Side-chain swaps in a minibinder for a streptococcal thioredoxin domain

The target is a thioredoxin domain-containing protein from Streptococcus. Its site is a patch of loops and helices around the pair of cysteines typical of this family.

Target sequence: MNFQDYIQDFTSVNVEQAQSLLTANEGAVLFIGRATCPYCNRFAPKLHKVAQDKQVTIHFLDSSQVSPELQALRDHYQVPTVPGLLVAKSTGVQVRCDSSMTEDEIAAFIQD

Starting binder, 88 residues: GLSPAEEREMRQLERDFREMARQGEFIRRHSREMYEAHKLLMRQYEEAKKLSPAAHLAQVAHIRRQFQEEMFQYRADLRRREAARRRR

The predicted pose of the binder on its target:
Amino acid sequence: MNFQDYIQDFTSVNVEQAQSLLTANEGAVLFIGRATCPYCNRFAPKLHKVAQDKQVTIHFLDSSQVSPELQALRDHYQVPTVPGLLVAKSTGVQVRCDSSMTEDEIAAFIQD
Amino acid sequence: GLSPAEEREMRQLERDFREMARQGEFIRRHSREMYEAHKLLMRQYEEAKKLSPAAHLAQVAHIRRQFQEEMFQYRADLRRREAARRRR
Repeated sequence: MNFQDYIQDFTSVNVEQAQSLLTANEGAVLFIGRATCPYCNRFAPKLHKVAQDKQVTIHFLDSSQVSPELQALRDHYQVPTVPGLLVAKSTGVQVRCDSSMTEDEIAAFIQD
Repeated sequence: GLSPAEEREMRQLERDFREMARQGEFIRRHSREMYEAHKLLMRQYEEAKKLSPAAHLAQVAHIRRQFQEEMFQYRADLRRREAARRRR
């Protein structure tokens, strides 16, 4: 399977939708990435497996195109690299930019 | 046309891309994964020349940023692998 095969099971969002999810603090999970990034290609299968196993909706924000709005969002939430995994917890948005996370680490990060 | 500041930026970006192109052989020898990503970025760089001047500048700057992010992560990954090896 390639990157797009994994992403098609996620819910694609634009920057405005992502901002709404992140400010709602209701546990939404956001993945920022792009098909051309090798580390995103390592991360997506693991995230996909966790999402399927735990029946969690992953929102995908594509970083492949020029977007000042996306850069502003990334700067605000301190997302310096992709893959970026964000979870809008009630206590605030938690961010991990680490393609080496195991499936267990991803599951723990998403759930608490 | 580009403003004088934008022309200076484009010239710097062109220098950066010549260096990126030179790095391709080194990358090829060390990581197939990174080499495939490098080839795609270089292809996108060439395709960006078909855009209007302002869109061309924005696209090339974006491609350089993506390469810088990928190389940063690659170097960090190498450091993690070395640290793990030493603990064994």

The binder's second helix lies against target T36 and P38. Its third helix reaches target Y39 and the loops carrying S64 and V82, and its acidic side chains pair with target R34, R42 and R74. All structures here are models, and every effect on binding is computed from them rather than measured. Each candidate makes one swap in the incumbent, the best design so far, and is compared with it.

The first candidate is Q73Y. Binder Q73 rests against target Y39 and T81 and hydrogen-bonds to the backbone of V82. Predicted affinity decreases. The variant cannot be placed reliably on the target, but tyrosine may be too long to preserve that bond.

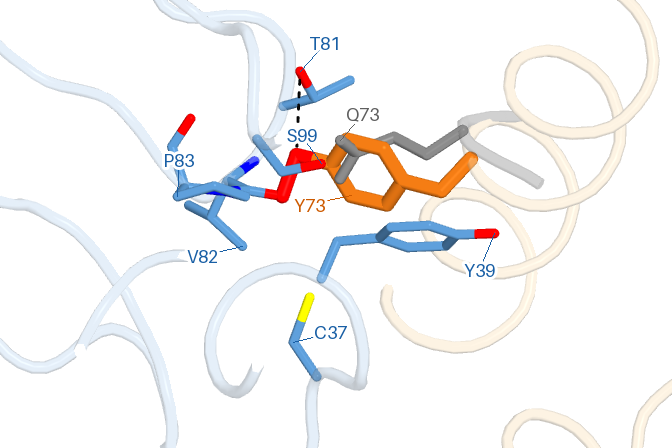
Q73Y near target Y39, T81 and V82, with the old side chain gray, the new one orange and target residues blue. These views use one predicted model apiece and draw its polar contacts as dashes; a bond that most other predictions lack is treated as absent in the text.

E33Y replaces a glutamate that touches target P38 and forms a salt bridge with R42. The swap is expected to hurt. Its contacts are uncertain, though a neutral ring would give up the charge pairing.

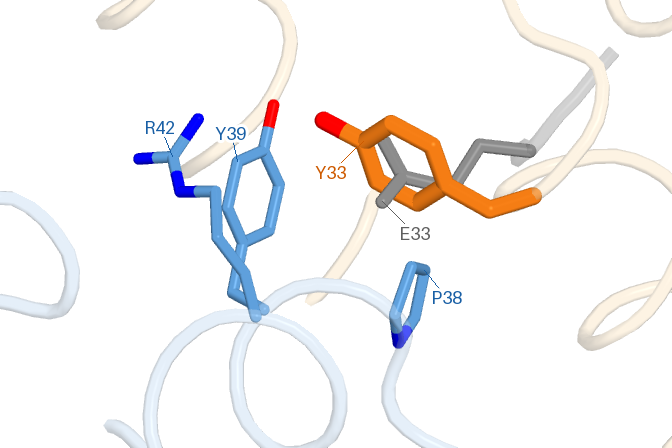
E33Y beside target P38, Y39 and R42.

Q73W puts tryptophan in place of the glutamine that meets target Y39, T81 and V82. The calculation disfavors it and settles on no dependable arrangement. As with tyrosine, bulk is a plausible cause.

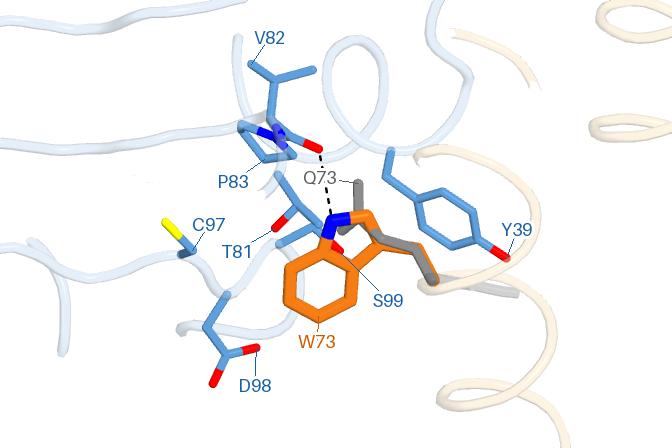
Q73W among target Y39, T81, V82 and P83.

Q73H tries histidine at the same spot, where glutamine bonds to the target's V82 backbone. Predicted affinity increases greatly, and this candidate becomes the incumbent. H73 keeps the backbone bond, adds a hydrogen bond to target T81, and nestles against Y39 and P83. A compact ring with two nitrogens probably satisfies the loop's polar groups without crowding it.

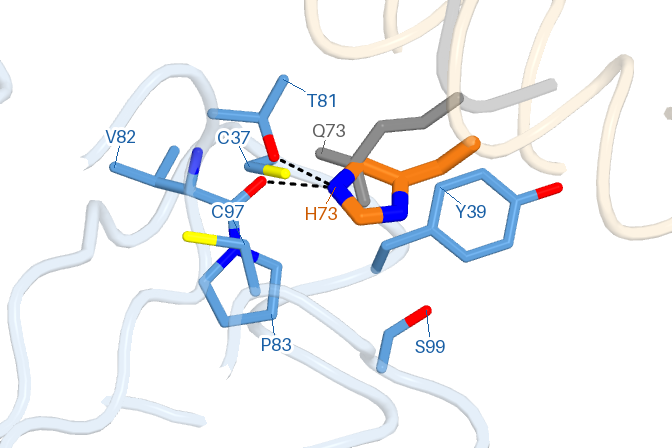
Q73H with target Y39, T81, V82 and P83.

With H73 in place, R65Y changes an arginine that touches and hydrogen-bonds to target Q71 while lying near the like-charged R74. It is expected to hurt badly. No trustworthy pose emerges; perhaps arginine's flexible reach is worth more than any relief from repulsion.

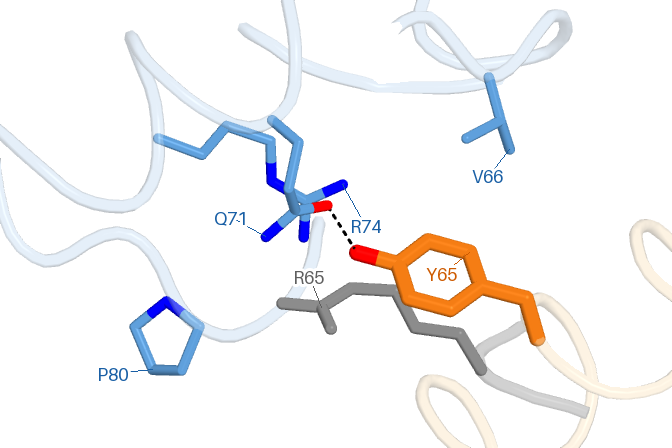
R65Y near target Q71 and R74.

A37M lengthens a small side chain on the second helix that sits against target P38. Predicted affinity falls sharply. The new geometry is unresolved, but the helix may pass too close to the proline to accommodate methionine.

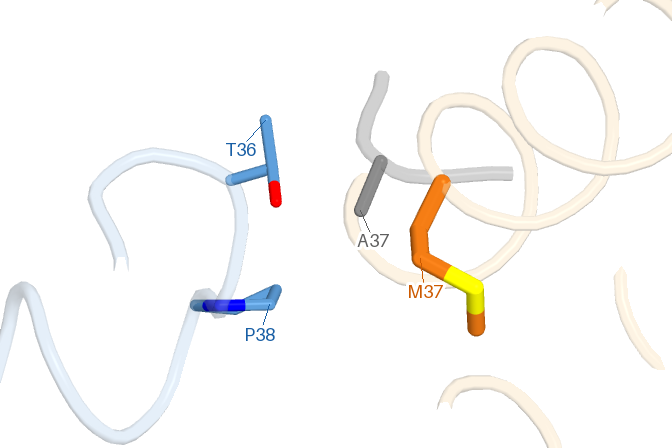
A37M beside target T36 and P38.

In D77Y, the outgoing aspartate contacts target Y39 and forms a salt bridge with R42. The calculation strongly disfavors the swap. With no reliable structure to inspect, the lost negative charge is a reasonable suspect.

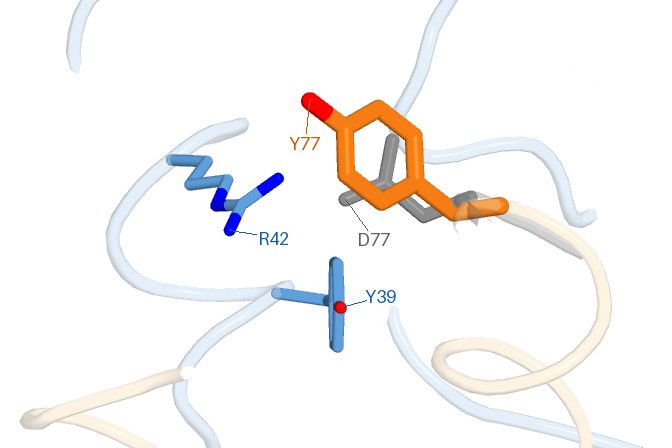
D77Y laid onto the earlier design's pose, with target Y39 and R42.

E70Y exchanges a glutamate that pairs with target R34 and lies against C37 and P38. A large decrease in predicted affinity follows. The binder's placement becomes doubtful, possibly because the swap both removes a salt bridge and pushes a ring into a close-fitting spot.

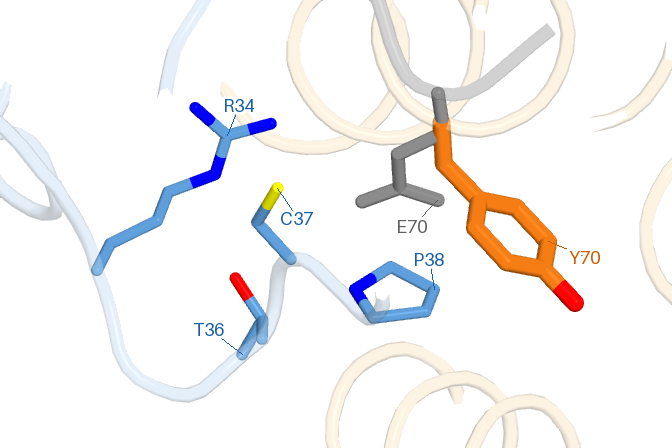
E70Y near target R34, C37 and P38.

Farther along the third helix, R80Y replaces an arginine touching target S100. This candidate is heavily disfavored by the calculation. Y80 finds no consistent partner on the target, although that small loss hardly explains so large an effect.

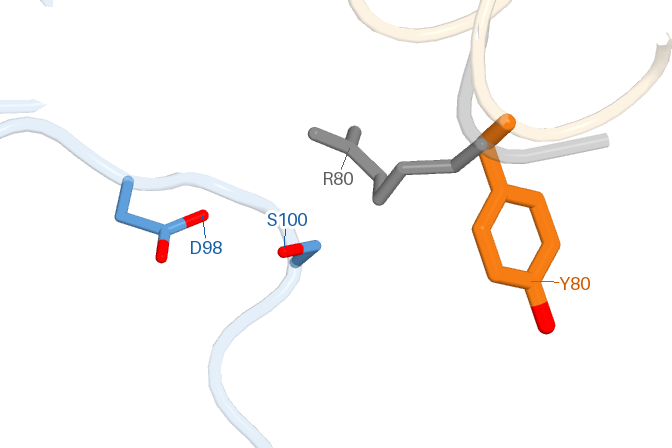
R80Y with target D98 and S100.

L40N puts a polar amide where leucine leans on target T36. Predicted affinity decreases. N40 only grazes T36, which suggests that leucine's nonpolar surface supplies useful packing. Binder R81 also ceases to sit near target R42, but any easing of repulsion apparently fails to compensate.

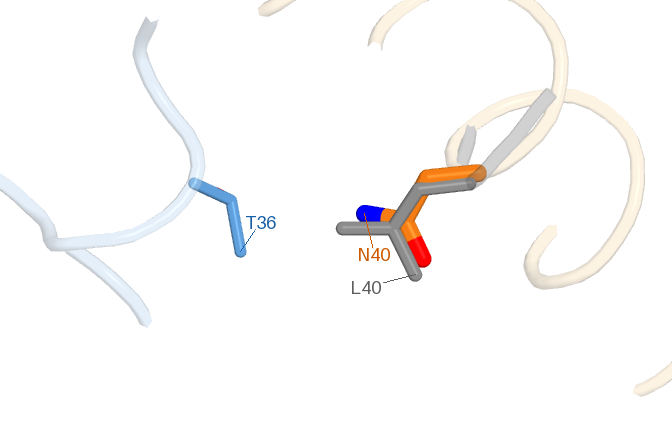
L40N beside target T36.

Q66W alters a residue that lies against target R34, hydrogen-bonds to it through backbone, and also bonds to the backbone of S64. The swap is expected to hurt considerably. The modelled complex is unreliable, but tryptophan probably cannot reproduce the slim amide's fit between these loops.

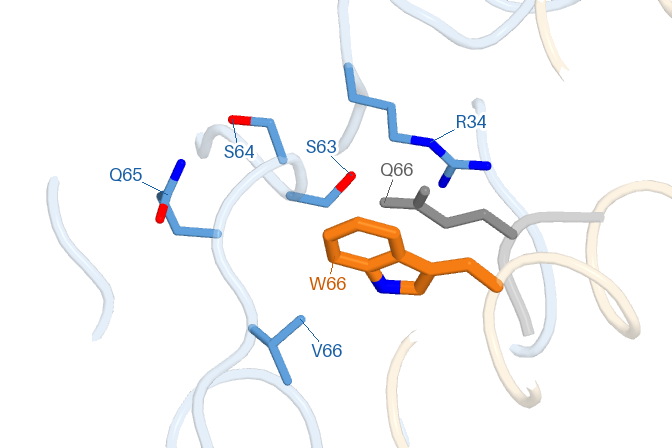
Q66W among target R34, S63, S64 and V66.

D77F returns to the aspartate that meets target Y39 and R42, this time with a ring lacking a hydroxyl. Predicted affinity drops steeply, and the new contacts cannot be assigned. That both aromatics fare poorly points to a need for aspartate's charge, its small size, or both.

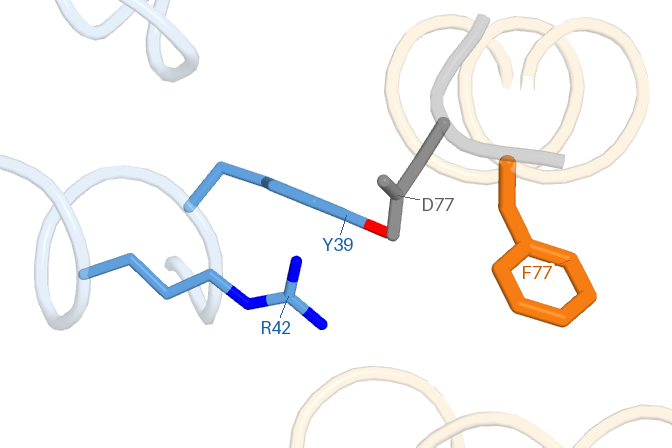
D77F overlaid on the earlier design's pose, near target Y39 and R42.

F72T trades a phenylalanine resting on target T81 for a small, polar side chain. The calculation favors it, so the incumbent now carries T72 and H73. T72 still touches T81. Elsewhere, binder H73 gains contact with target D98, binder D77 hydrogen-bonds to target Y39, and binder R81 is no longer close to target R42. Shedding bulk may let the helix settle more snugly.

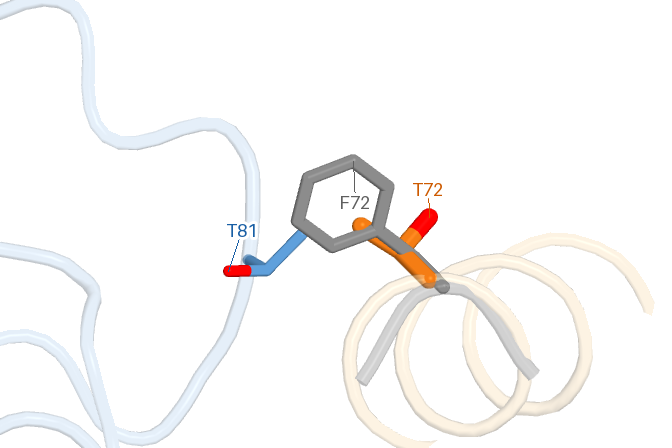
F72T beside target T81.

Next comes H73Y. In the incumbent, histidine is surrounded by target Y39, T81, P83, D98 and S99, with hydrogen bonds to T81, S99 and the V82 backbone. Tyrosine is expected to hurt greatly. It yields no convincing pose, and its larger ring and lone hydroxyl seem unlikely to rebuild that network.

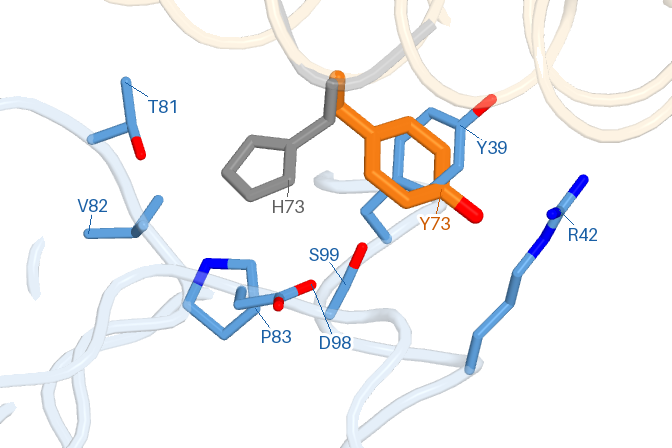
H73Y laid onto the earlier design's pose, among target Y39, T81, V82 and S99.

Q66W is now tried alongside T72, with the glutamine still engaging target R34 and the S64 backbone. The calculation again disfavors it strongly and leaves the binder's position uncertain. Trimming position 72 apparently does nothing to make tryptophan acceptable here.

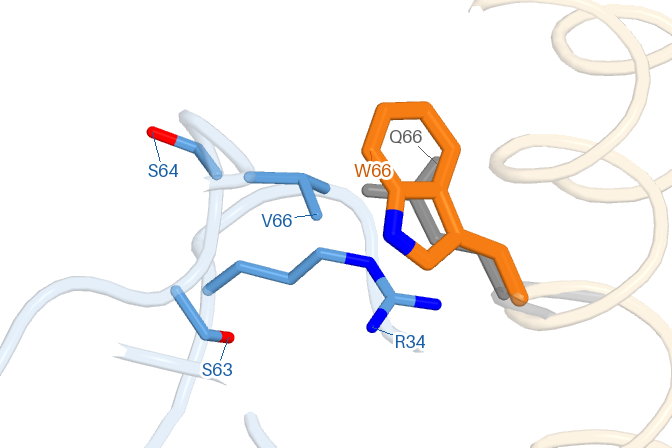
Q66W with target R34, S63, S64 and V66.

Y74T shrinks a binder tyrosine that lies against target Y39. Predicted affinity decreases sharply. T74 scarcely reaches Y39, binder Q66 loses its hydrogen bonds to target R34 and S64, and binder E70 leaves target P38. Binder R81 also comes near target R42 again. The ring may therefore brace the helix in a position that other contacts depend on.

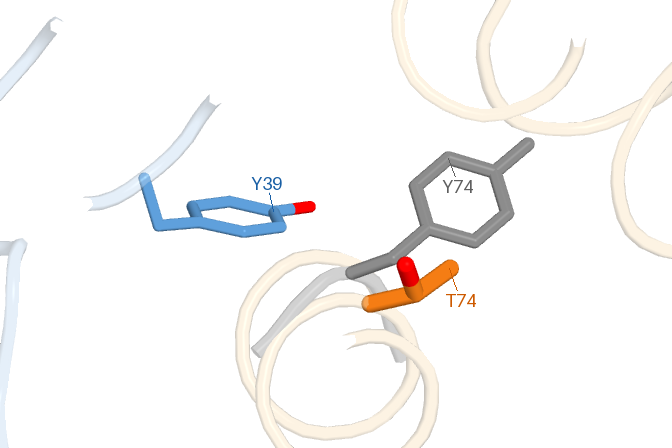
Y74T beside target Y39.

Y74F removes only the hydroxyl from that same tyrosine against target Y39. The swap is expected to help and is carried forward. F74 maintains the ring contact, although binder D77 loses its hydrogen bond to Y39. Together with Y74T, this suggests that the ring is the useful part; the contacts do not show why dropping the hydroxyl is an advantage.

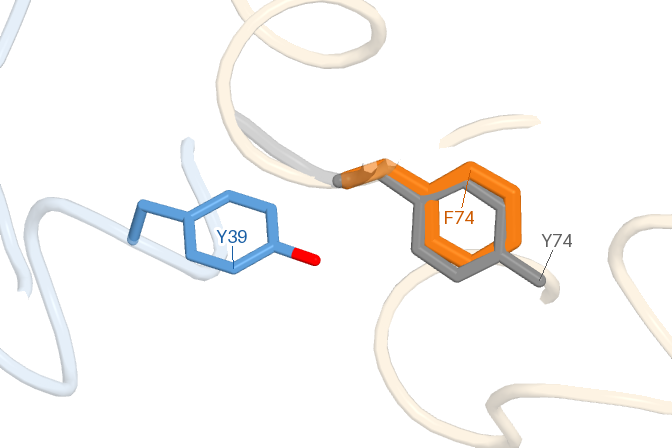
Y74F beside target Y39.

The best design of the series combines Q73H, F72T and Y74F. Its predicted affinity is far above that of the start, and its interface is modelled with confidence.

Final sequence: GLSPAEEREMRQLERDFREMARQGEFIRRHSREMYEAHKLLMRQYEEAKKLSPAAHLAQVAHIRRQFQEEMTHFRADLRRREAARRRR

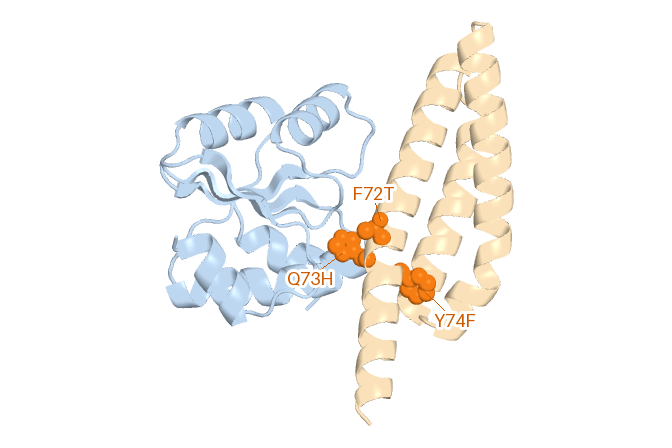
The whole final complex, with the target pale blue, the binder pale orange and side chains that differ from the start as orange spheres.

Against this target, the predictions favor a closely fitted trio on the binder's third helix. Position 73 wants histidine, compact and able to hydrogen-bond with target T81, S99 and the V82 backbone. Position 74 wants an aromatic ring against target Y39, preferably phenylalanine, while position 72 does better with small threonine than with phenylalanine.

Around them, the predictions favor keeping binder E33 and D77 opposite target R42, and binder E70 opposite target R34. Binder E69 pairs with target R34 and R74, and binder H62 bonds to the target's S64 backbone, though neither is varied here. The binder also fares best with glutamine at 66, a small alanine at 37 and nonpolar leucine at 40, and with arginine rather than tyrosine at 65 and 80. The main things to avoid are removing the ring at 74, adding bulk against target P38, and trading charged or hydrogen-bonding side chains for large aromatics.